# A nanobody against a Cytophagales lipocalin-like protein

The target is a lipocalin-like domain-containing protein from Cytophagales, possibly a single domain of it: MHTKYISGLVLTLFCLMGTTCRQAPEALDPFYDKTWLHAVEEDSAEVEVYRPNTYAFPPSRGRTGFSLSADGTFRLFTIAPTDGLEEHPGRWKKVKDDVLRIRFAAEQPEGFDLQIISLAPDLLKIKKVPTKAP

The starting binder is a nanobody (VHH): QVQLVESGGGLVRPGGSLRLSCAASGSISSIDSVGWYRQAPGKQRELVARIFSEGNTNYADSVKGRFTISRDNAKNAVYLQMNSLKPEDTAVYYCNAIDLDDPIKEYWGQGTQVTVSS

Backbone model:
């Protein structure tokens, strides 16, 4: 049980000596510890929109999604032919300020790079990019 | 290093049941999931069932409702209960463990034969 509190120890910036500064939250903090589901209705061009699984989605047969943890784990959720969810474990790492590289156990499914277009606690916009073309 | 030992295979008639066991030893604290794969003669190895550390499971469509994967953390063992067995379930069954460290590591057992035949 962990609560985030506004008055907690946060170091935003070292001000001049003699004062305690709050540290800024890490850029990826909104990503962690939630399941992002594809809000396909909100997609545009190559930009895919995701919302937490607590969002009031319109009815659907199911949604693909993923989760990402601070320890480097990544889990992809896909829809099985029988309409059940399948979990695919993997890992992520940051390869650029706005790009994460995703790889999976057993090389299945094939990995990809994820470009972060915008990230907020309840809204995630990404662009999936091929890792490398020969 | 993780070692996996399967047991519980054998010969059974159609409609019968078997329970496979996968005992894990070694550095198992970082294992994320354990699964059962099977390979029949002339076919590709396929996932049968997988159980994750948080309790979620994946099953192949061909075994849903007949097979159940479970975990006993006290014994460091994973089980596959196979009910209503069919000749099509005949295969070598392999235990697989995934460590989601960097790099990702996989461990495999030696396999146990399951034969469903009248």
């Amino acid at each position: 049980m962990h609560t985030k509190y506004i008055s907690g120890l946060v170091l935003t910036l070292f001000c001049l000596m003699g004062t305690t500064c709050r540290q800024a939250p890490e850029a990826l903090d909104p990503f962690y510890d939630k399941t992002w589901l594809h809000a396909v209705e909100e997609d545009s061009a190559e930009v895919e929109v995701y919302r937490p699984n607590t969002y009031a989605f319109p009815p659907s047969r199911g949604r693909t999604g993923f989760s990402l943890s601070a320890d480097g784990t990544f889990r992809l959720f896909t829809i099985a032919p029988t309409d059940g969810l399948e979990e695919h474990p993997g890992r992520w790492k940051k390869v650029k300020d706005d790009v994460l590289r995703i790889r999976f156990a057993a090389e299945q499914p094939e990995g990809f790079d994820l470009q972060i277009i915008s990230l907020a606690p309840d809204l995630l916009k990404i662009k999936k990019v091929p890792t490398k073309a020969p | 290093q993780v070692q996996l030992v399967e047991s519980g295979g054998g010969l059974v008639r159609p409609g019968g049941s078997l329970r496979l066991s996968c005992a894990a030893s070694g550095s198992i604290s970082s294992i994320d999931s354990v699964g059962w794969y099977r390979q029949a003669p002339g076919k590709q190895r396929e996932l049968v069932a997988r159980i994750f550390s948080e309790g979620n499971t994946n099953y192949a469509d061909s075994v849903k409702g007949r097979f159940t994967i479970s975990r006993d953390n006290a014994k460091n063992a994973v089980y596959l209960q196979m009910n209503s067995l069919k000749p099509e379930d005949t295969a070598v069954y392999y235990c697989n463990a995934i460590d989601l460290d960097d790099p990702i590591k996989e461990y495999w057992g030696q396999g146990t034969q399951v034969t469903v035949s009248s």

The site centers on the target strand from Leu85 to Arg91, with Arg75, Phe77, Arg103 and the loop residue Ala105 nearby. The nanobody's CDR2 lies over Glu86, Glu87 and Pro89, CDR3 covers Gly90, Arg91 and Ala105, and CDR1 reaches Arg75. Numbering is sequential along each chain and follows no antibody scheme.

All structures and binding effects here are computed, not measured. Mutations are always in the binder, and each mutant is built on and compared with the reference, the best design so far.

## 1. Glu54→Thr + Asn58→Phe + Asp101→His

Asn58 rests against target Glu86 and hydrogen-bonds to the Glu87 backbone. Glu54 has no steady partner, and Asp101 grazes target Arg91. The short version: likely much worse binding. The mutant has no reliable pose. Phenylalanine cannot make the amide's hydrogen bond, which may matter, though the three mutations cannot be separated.

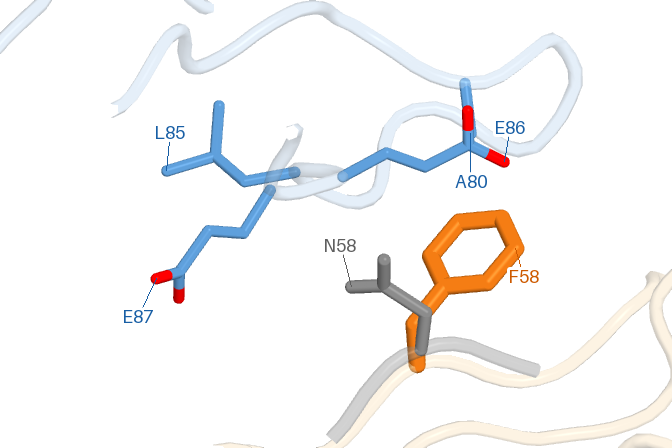
Asn58→Phe overlaid on the reference pose near target Glu86 and Glu87, with the old side chain gray, the new one orange and target residues blue. In every panel, a dashed line is a polar contact in that particular model; some don't hold up in repeat predictions, and the text doesn't count them.

## 2. Glu54→Ser + Glu106→His

Glu54 makes no lasting contact, and Glu106 only brushes target Ala105 and Ala106. This form of the binder is predicted to grip far more tightly, and it becomes the reference. The pose shifts, with Ser54 hydrogen-bonding to target Glu87 and His106 to the target Ala105 backbone. Either bond could help, as could removing a negative charge near Glu87.

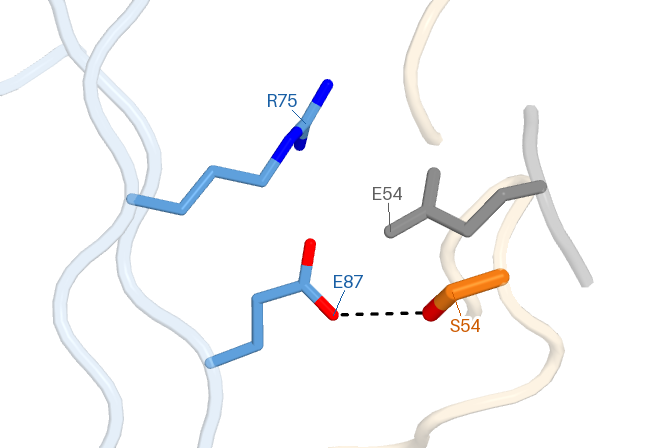
Glu54→Ser with target Arg75 and Glu87.

## 3. Asp101→Glu + Ile104→Glu

Asp101 skims target Arg91, while Ile104 lies against target Gly90, Arg91 and Ala105. Binding-wise, the mutant is predicted to be severely impaired, and no convincing pose emerges. I suspect the cost of putting a carboxylate where hydrocarbon was packed.

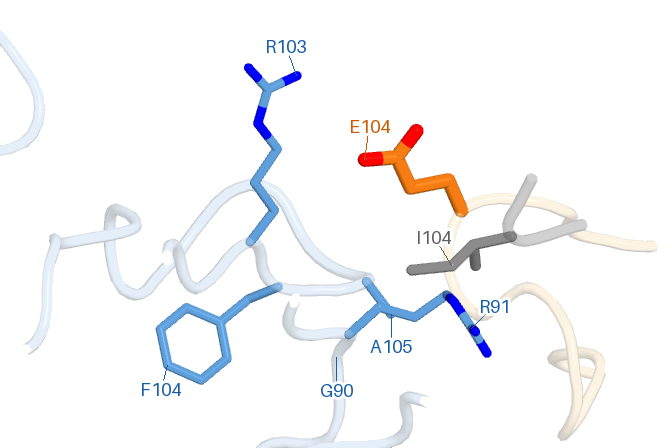
Ile104→Glu overlaid on the reference pose, with target Gly90, Arg91 and Ala105.

## 4. Asn56→Ile + Thr57→Ile + Pro103→Ser

Asn56 hydrogen-bonds to target Glu87, Thr57 grazes target Leu85, and Pro103 has no steady contact. Judged against the reference, the trio confers improved predicted binding and is carried forward.

Ile56 now nestles against target Phe77, Leu85, Glu86 and Glu87, while Ile57 and Ser103 stay peripheral. In CDR3, Asp102 trades packing for a salt bridge with target Arg91 and gains a backbone hydrogen bond to target Arg103, which binder Ile104 also meets. Covering the hydrophobic Phe77–Leu85 patch is a plausible source of the gain, though the loop's adjustment may contribute.

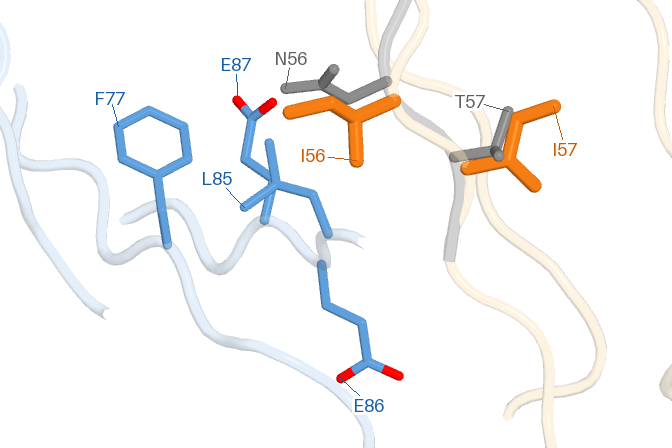
Asn56→Ile + Thr57→Ile with target Phe77, Leu85, Glu86 and Glu87.

## 5. Phe52→Val + Ile56→Phe

Phe52 sits on target Glu87 and Pro89, and Ile56 covers the Phe77–Leu85 patch. So, mutant versus reference: the mutant is expected to bind much more weakly. It finds no dependable pose. Valine may leave a gap over Pro89, and phenylalanine may be too bulky at 56.

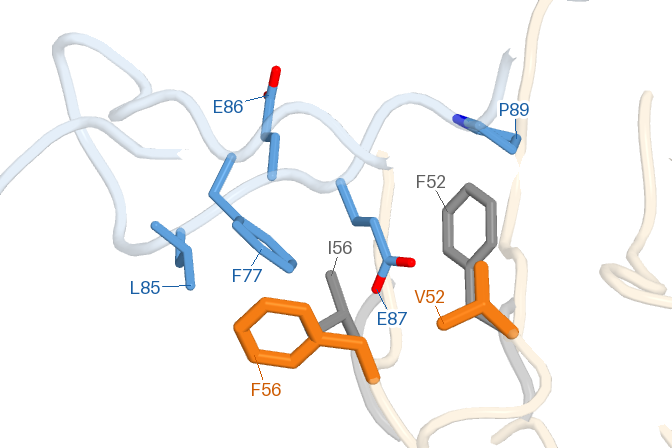
Phe52→Val + Ile56→Phe with target Phe77, Leu85, Glu87 and Pro89.

## 6. Tyr59→Phe + Asp102→Gly

Tyr59 brushes target Glu86, while Asp102 has its salt bridge to target Arg91 and backbone bond to target Arg103. In short: likely better binding, and both mutations are kept.

Phe59 remains marginal, Gly102 loses both polar interactions, and binder Leu100 comes off target Pro89. The contacts do not explain the gain. Glycine might relieve loop strain, but its effect is not isolated.

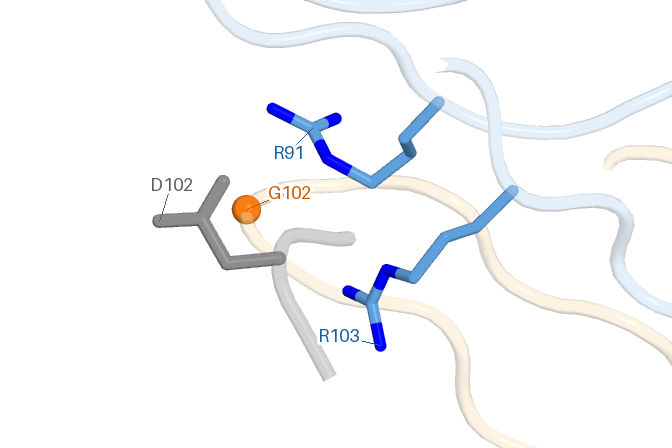
Asp102→Gly with target Arg91 and Arg103.

## 7. Ile56→Lys + Leu100→Asn + Ile104→Leu

Ile56 occupies the target's Phe77–Leu85 patch. Leu100 lies over target Gly90, its backbone bonded to Arg91, and Ile104 meets target Arg91, Arg103 and Ala105. This form is predicted to grip far less tightly and has no credible pose. Making two hydrophobic contacts polar probably outweighs the subtler change of shape at 104.

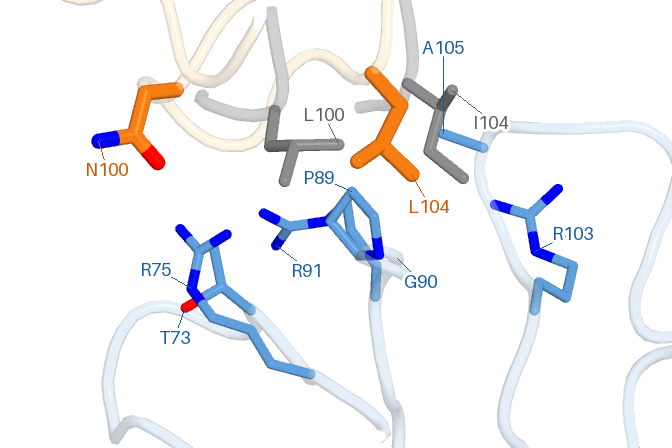
Leu100→Asn + Ile104→Leu overlaid on the reference pose, with target Gly90, Arg91, Arg103 and Ala105.

## 8. Asp32→Asn + Gly102→Ala

Asp32, in CDR1, forms a salt bridge with target Arg75, and Gly102 hardly reaches target Arg91. Predicted binding is badly impaired. Asn32 settles against target Pro89 without the bridge, and Ala102 stays peripheral. Binder Leu100 regains Pro89 and Asp101 adds a backbone bond to Arg91, but these apparently cannot replace the charge pair.

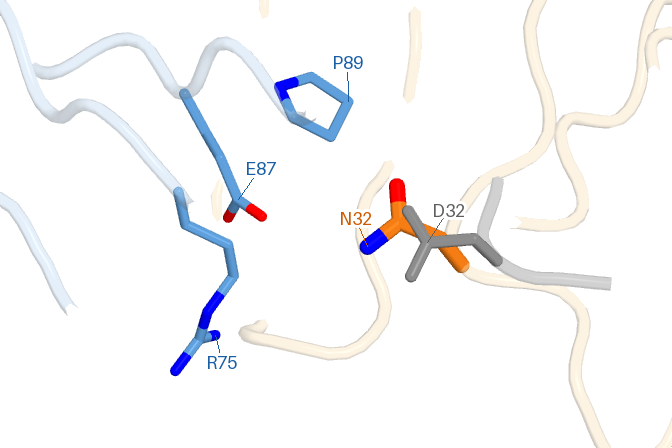
Asp32→Asn with target Arg75, Glu87 and Pro89.

## 9. Ser54→Ala + Gly102→Ile + Ser103→Tyr

Ser54 hydrogen-bonds to target Glu87, while Gly102 and Ser103 skim target Arg91. Against the reference, these mutations confer greatly diminished predicted binding. Ala54 loses the bond, and neither enlarged loop residue gains a real contact. The missing hydroxyl is a likely cause, perhaps along with a stiffer CDR3.

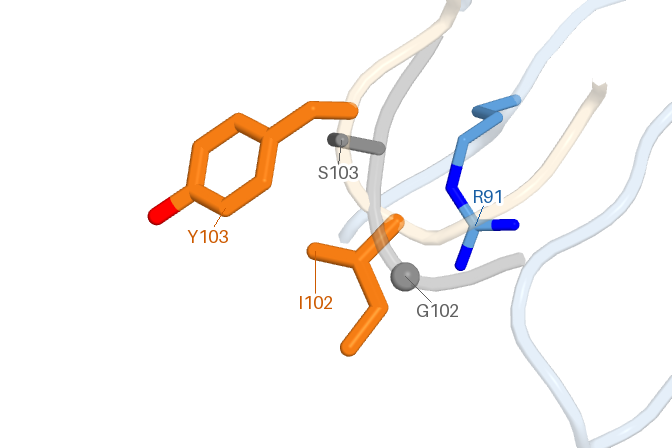
Gly102→Ile + Ser103→Tyr with target Arg91.

## 10. Ser54→Gly + Leu100→Phe + Asp101→Asn

Ser54 bonds to target Glu87, Leu100 engages target Gly90 and Arg91, and Asp101 grazes that arginine. Set beside the reference, the mutant is expected to bind far more weakly. Its placement is unresolved. Glycine again removes the hydroxyl, and a rigid ring at 100 may fit poorly against the strand.

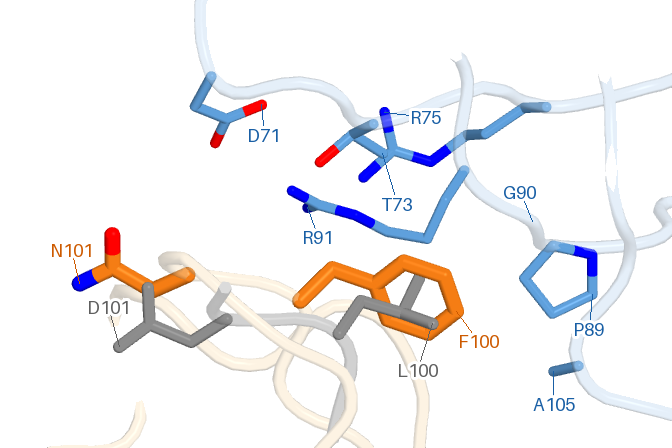
Leu100→Phe + Asp101→Asn with target Thr73, Pro89, Gly90 and Arg91.

## 11. Ile56→Asn + Ser103→Pro + His106→Glu

All three mutations restore starting residues. Ile56 covers the target's hydrophobic patch, Ser103 brushes target Arg91, and His106 bonds to the target Ala105 backbone. The short version: likely much worse binding.

Asn56 recovers its bond to target Glu87, Glu106 touches target Ala106 and bonds to its backbone, and CDR3 adds contacts along target Pro89 to Arg91. These gains seem not to compensate for uncovering Phe77 and Leu85, though the other two reversions may share the blame.

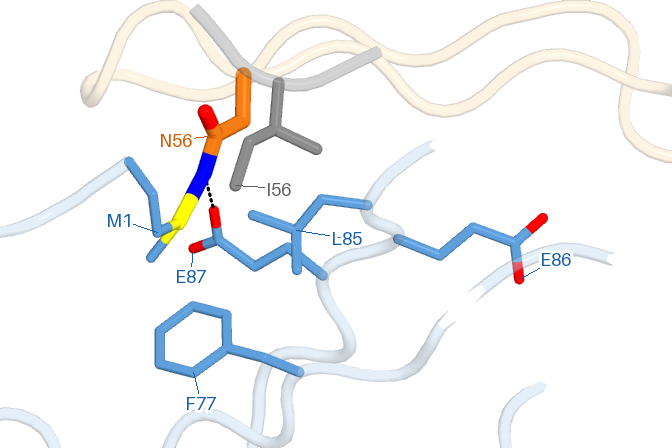
Ile56→Asn with target Phe77, Leu85, Glu86 and Glu87.

## 12. Asn58→His + Asp101→Asn

Asn58 leans on target Glu86 and bonds to the Glu87 backbone, while Asp101 scarcely meets target Arg91. This form is modelled as gripping much less tightly. His58 keeps the Glu86 contact but loses the bond, and binder Ile56 slips off Glu86. CDR3 gains contacts with target Arg91 and Phe104, so the trouble more likely lies in CDR2.

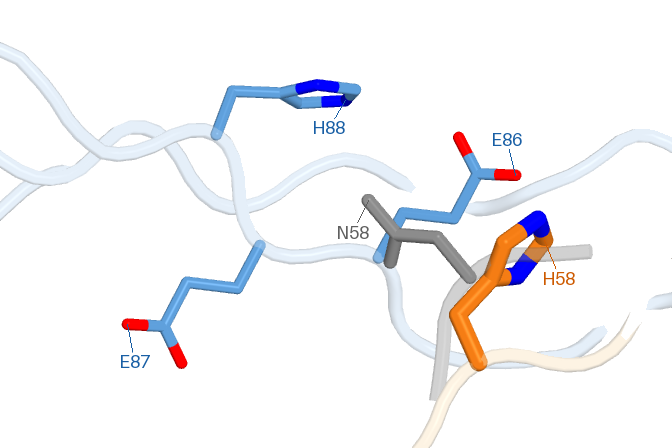
Asn58→His with target Glu86, Glu87 and His88.

## 13. Ile56→Asn + Gly102→Val

Ile56 spans target Phe77 and Leu85 to Glu87, and Gly102 grazes target Arg91. Binding-wise, the mutant is predicted to be impaired. Asn56 again exchanges broad packing for a bond to Glu87, Val102 stays marginal, and Leu100 regains target Pro89. The exchange again looks unfavorable. The milder loss than in mutant 11 suggests that binder Ser103 or His106 also matters.

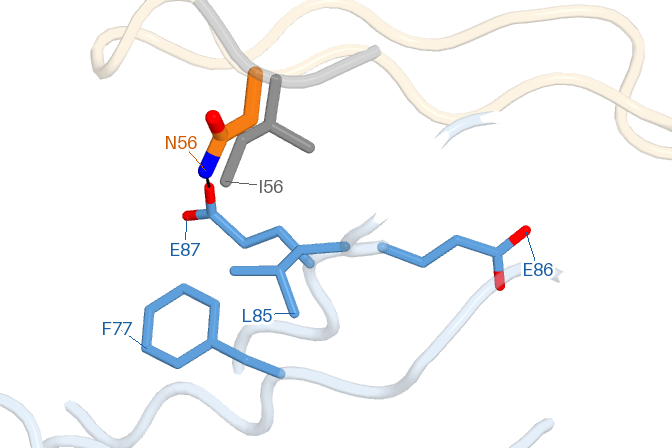
Ile56→Asn beside target Phe77 and Leu85 to Glu87.

## 14. Asp32→Gly + Gly102→Thr

Asp32 pairs with target Arg75, and Gly102 lies at the edge of target Arg91. Judged against the reference, the pair confers sharply diminished computed binding. Gly32 merely brushes target Glu87 and Pro89, and Thr102 adds no contact. As in mutant 8, the lost salt bridge is the likelier cause, although position 102 changes both times.

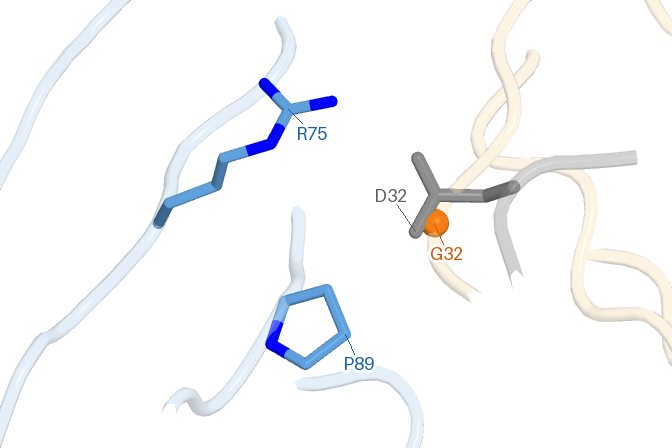
Asp32→Gly with target Arg75 and Pro89.

## 15. Leu100→Thr + Ile104→Thr

Together, Leu100 and Ile104 cover target Gly90, Arg91, Arg103 and Ala105. So, mutant versus reference: the mutant is predicted to bind far more weakly. No trustworthy pose appears. Threonine is probably too short and polar for a surface that offers backbone, a methyl group and the aliphatic stems of arginines.

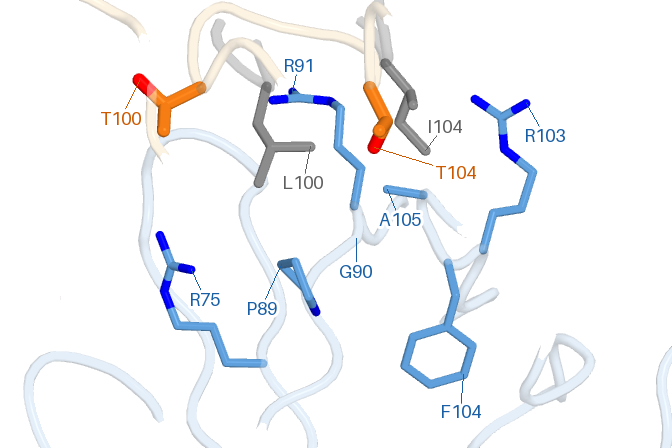
Leu100→Thr + Ile104→Thr overlaid on the reference pose, with target Gly90, Arg91, Arg103 and Ala105.

## 16. Phe52→Asp + Gly102→Leu + Ser103→Thr

Phe52 rests on target Glu87 and Pro89, while Gly102 and Ser103 only skim target Arg91. In brief: likely much worse binding, with no settled pose. Aspartate would remove the aromatic packing and put a like charge beside Glu87, which may be enough whatever the loop mutations do.

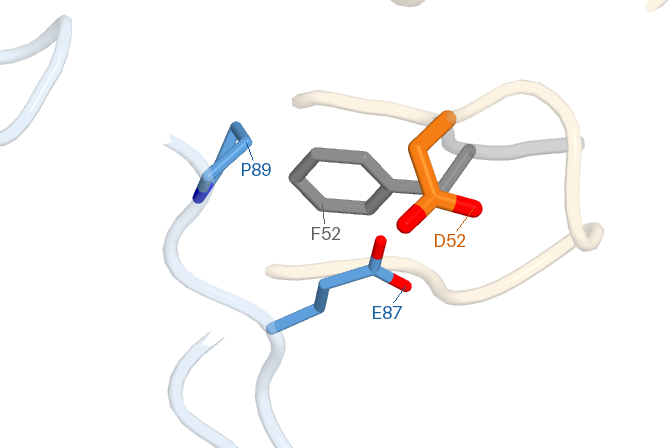
Phe52→Asp overlaid on the reference pose, with target Glu87 and Pro89.

## The final design and what the target wants

The best design is mutant 6, carrying Glu54→Ser + Asn56→Ile + Thr57→Ile + Tyr59→Phe + Asp102→Gly + Pro103→Ser + Glu106→His. It has a confidently modelled interface and is predicted to bind far better than the start.

Its sequence is: QVQLVESGGGLVRPGGSLRLSCAASGSISSIDSVGWYRQAPGKQRELVARIFSSGIINFADSVKGRFTISRDNAKNAVYLQMNSLKPEDTAVYYCNAIDLDGSIKHYWGQGTQVTVSS

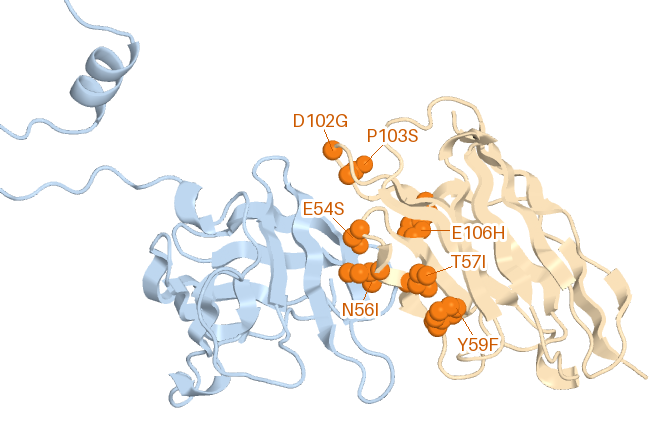
The final complex, with the target pale blue, the binder pale orange and side chains that differ from the start as orange spheres.

Because every mutant combines changes, the preferences at single positions are inferences. The predictions favor hydrophobic side chains along the target strand: an aromatic at binder position 52 over Pro89, isoleucine at 56 on Phe77 and Leu85, leucine at 100 over Gly90, and isoleucine at 104 against Arg91, Arg103 and Ala105.

Around these they favor well-matched polar groups: aspartate at 32 for target Arg75, serine at 54 and asparagine at 58 for target Glu87 and its backbone, and histidine at 106 for the target Ala105 backbone. Glycine appears to suit 102. Binder Ile98 also rests on Ala105, and framework Lys64 forms a salt bridge with target Asp83, but neither is tested.

The predictions disfavor removing the charge at 32, placing acids near target Glu87, putting rings at 58, and swapping the hydrophobic contacts for polar or bulkier side chains.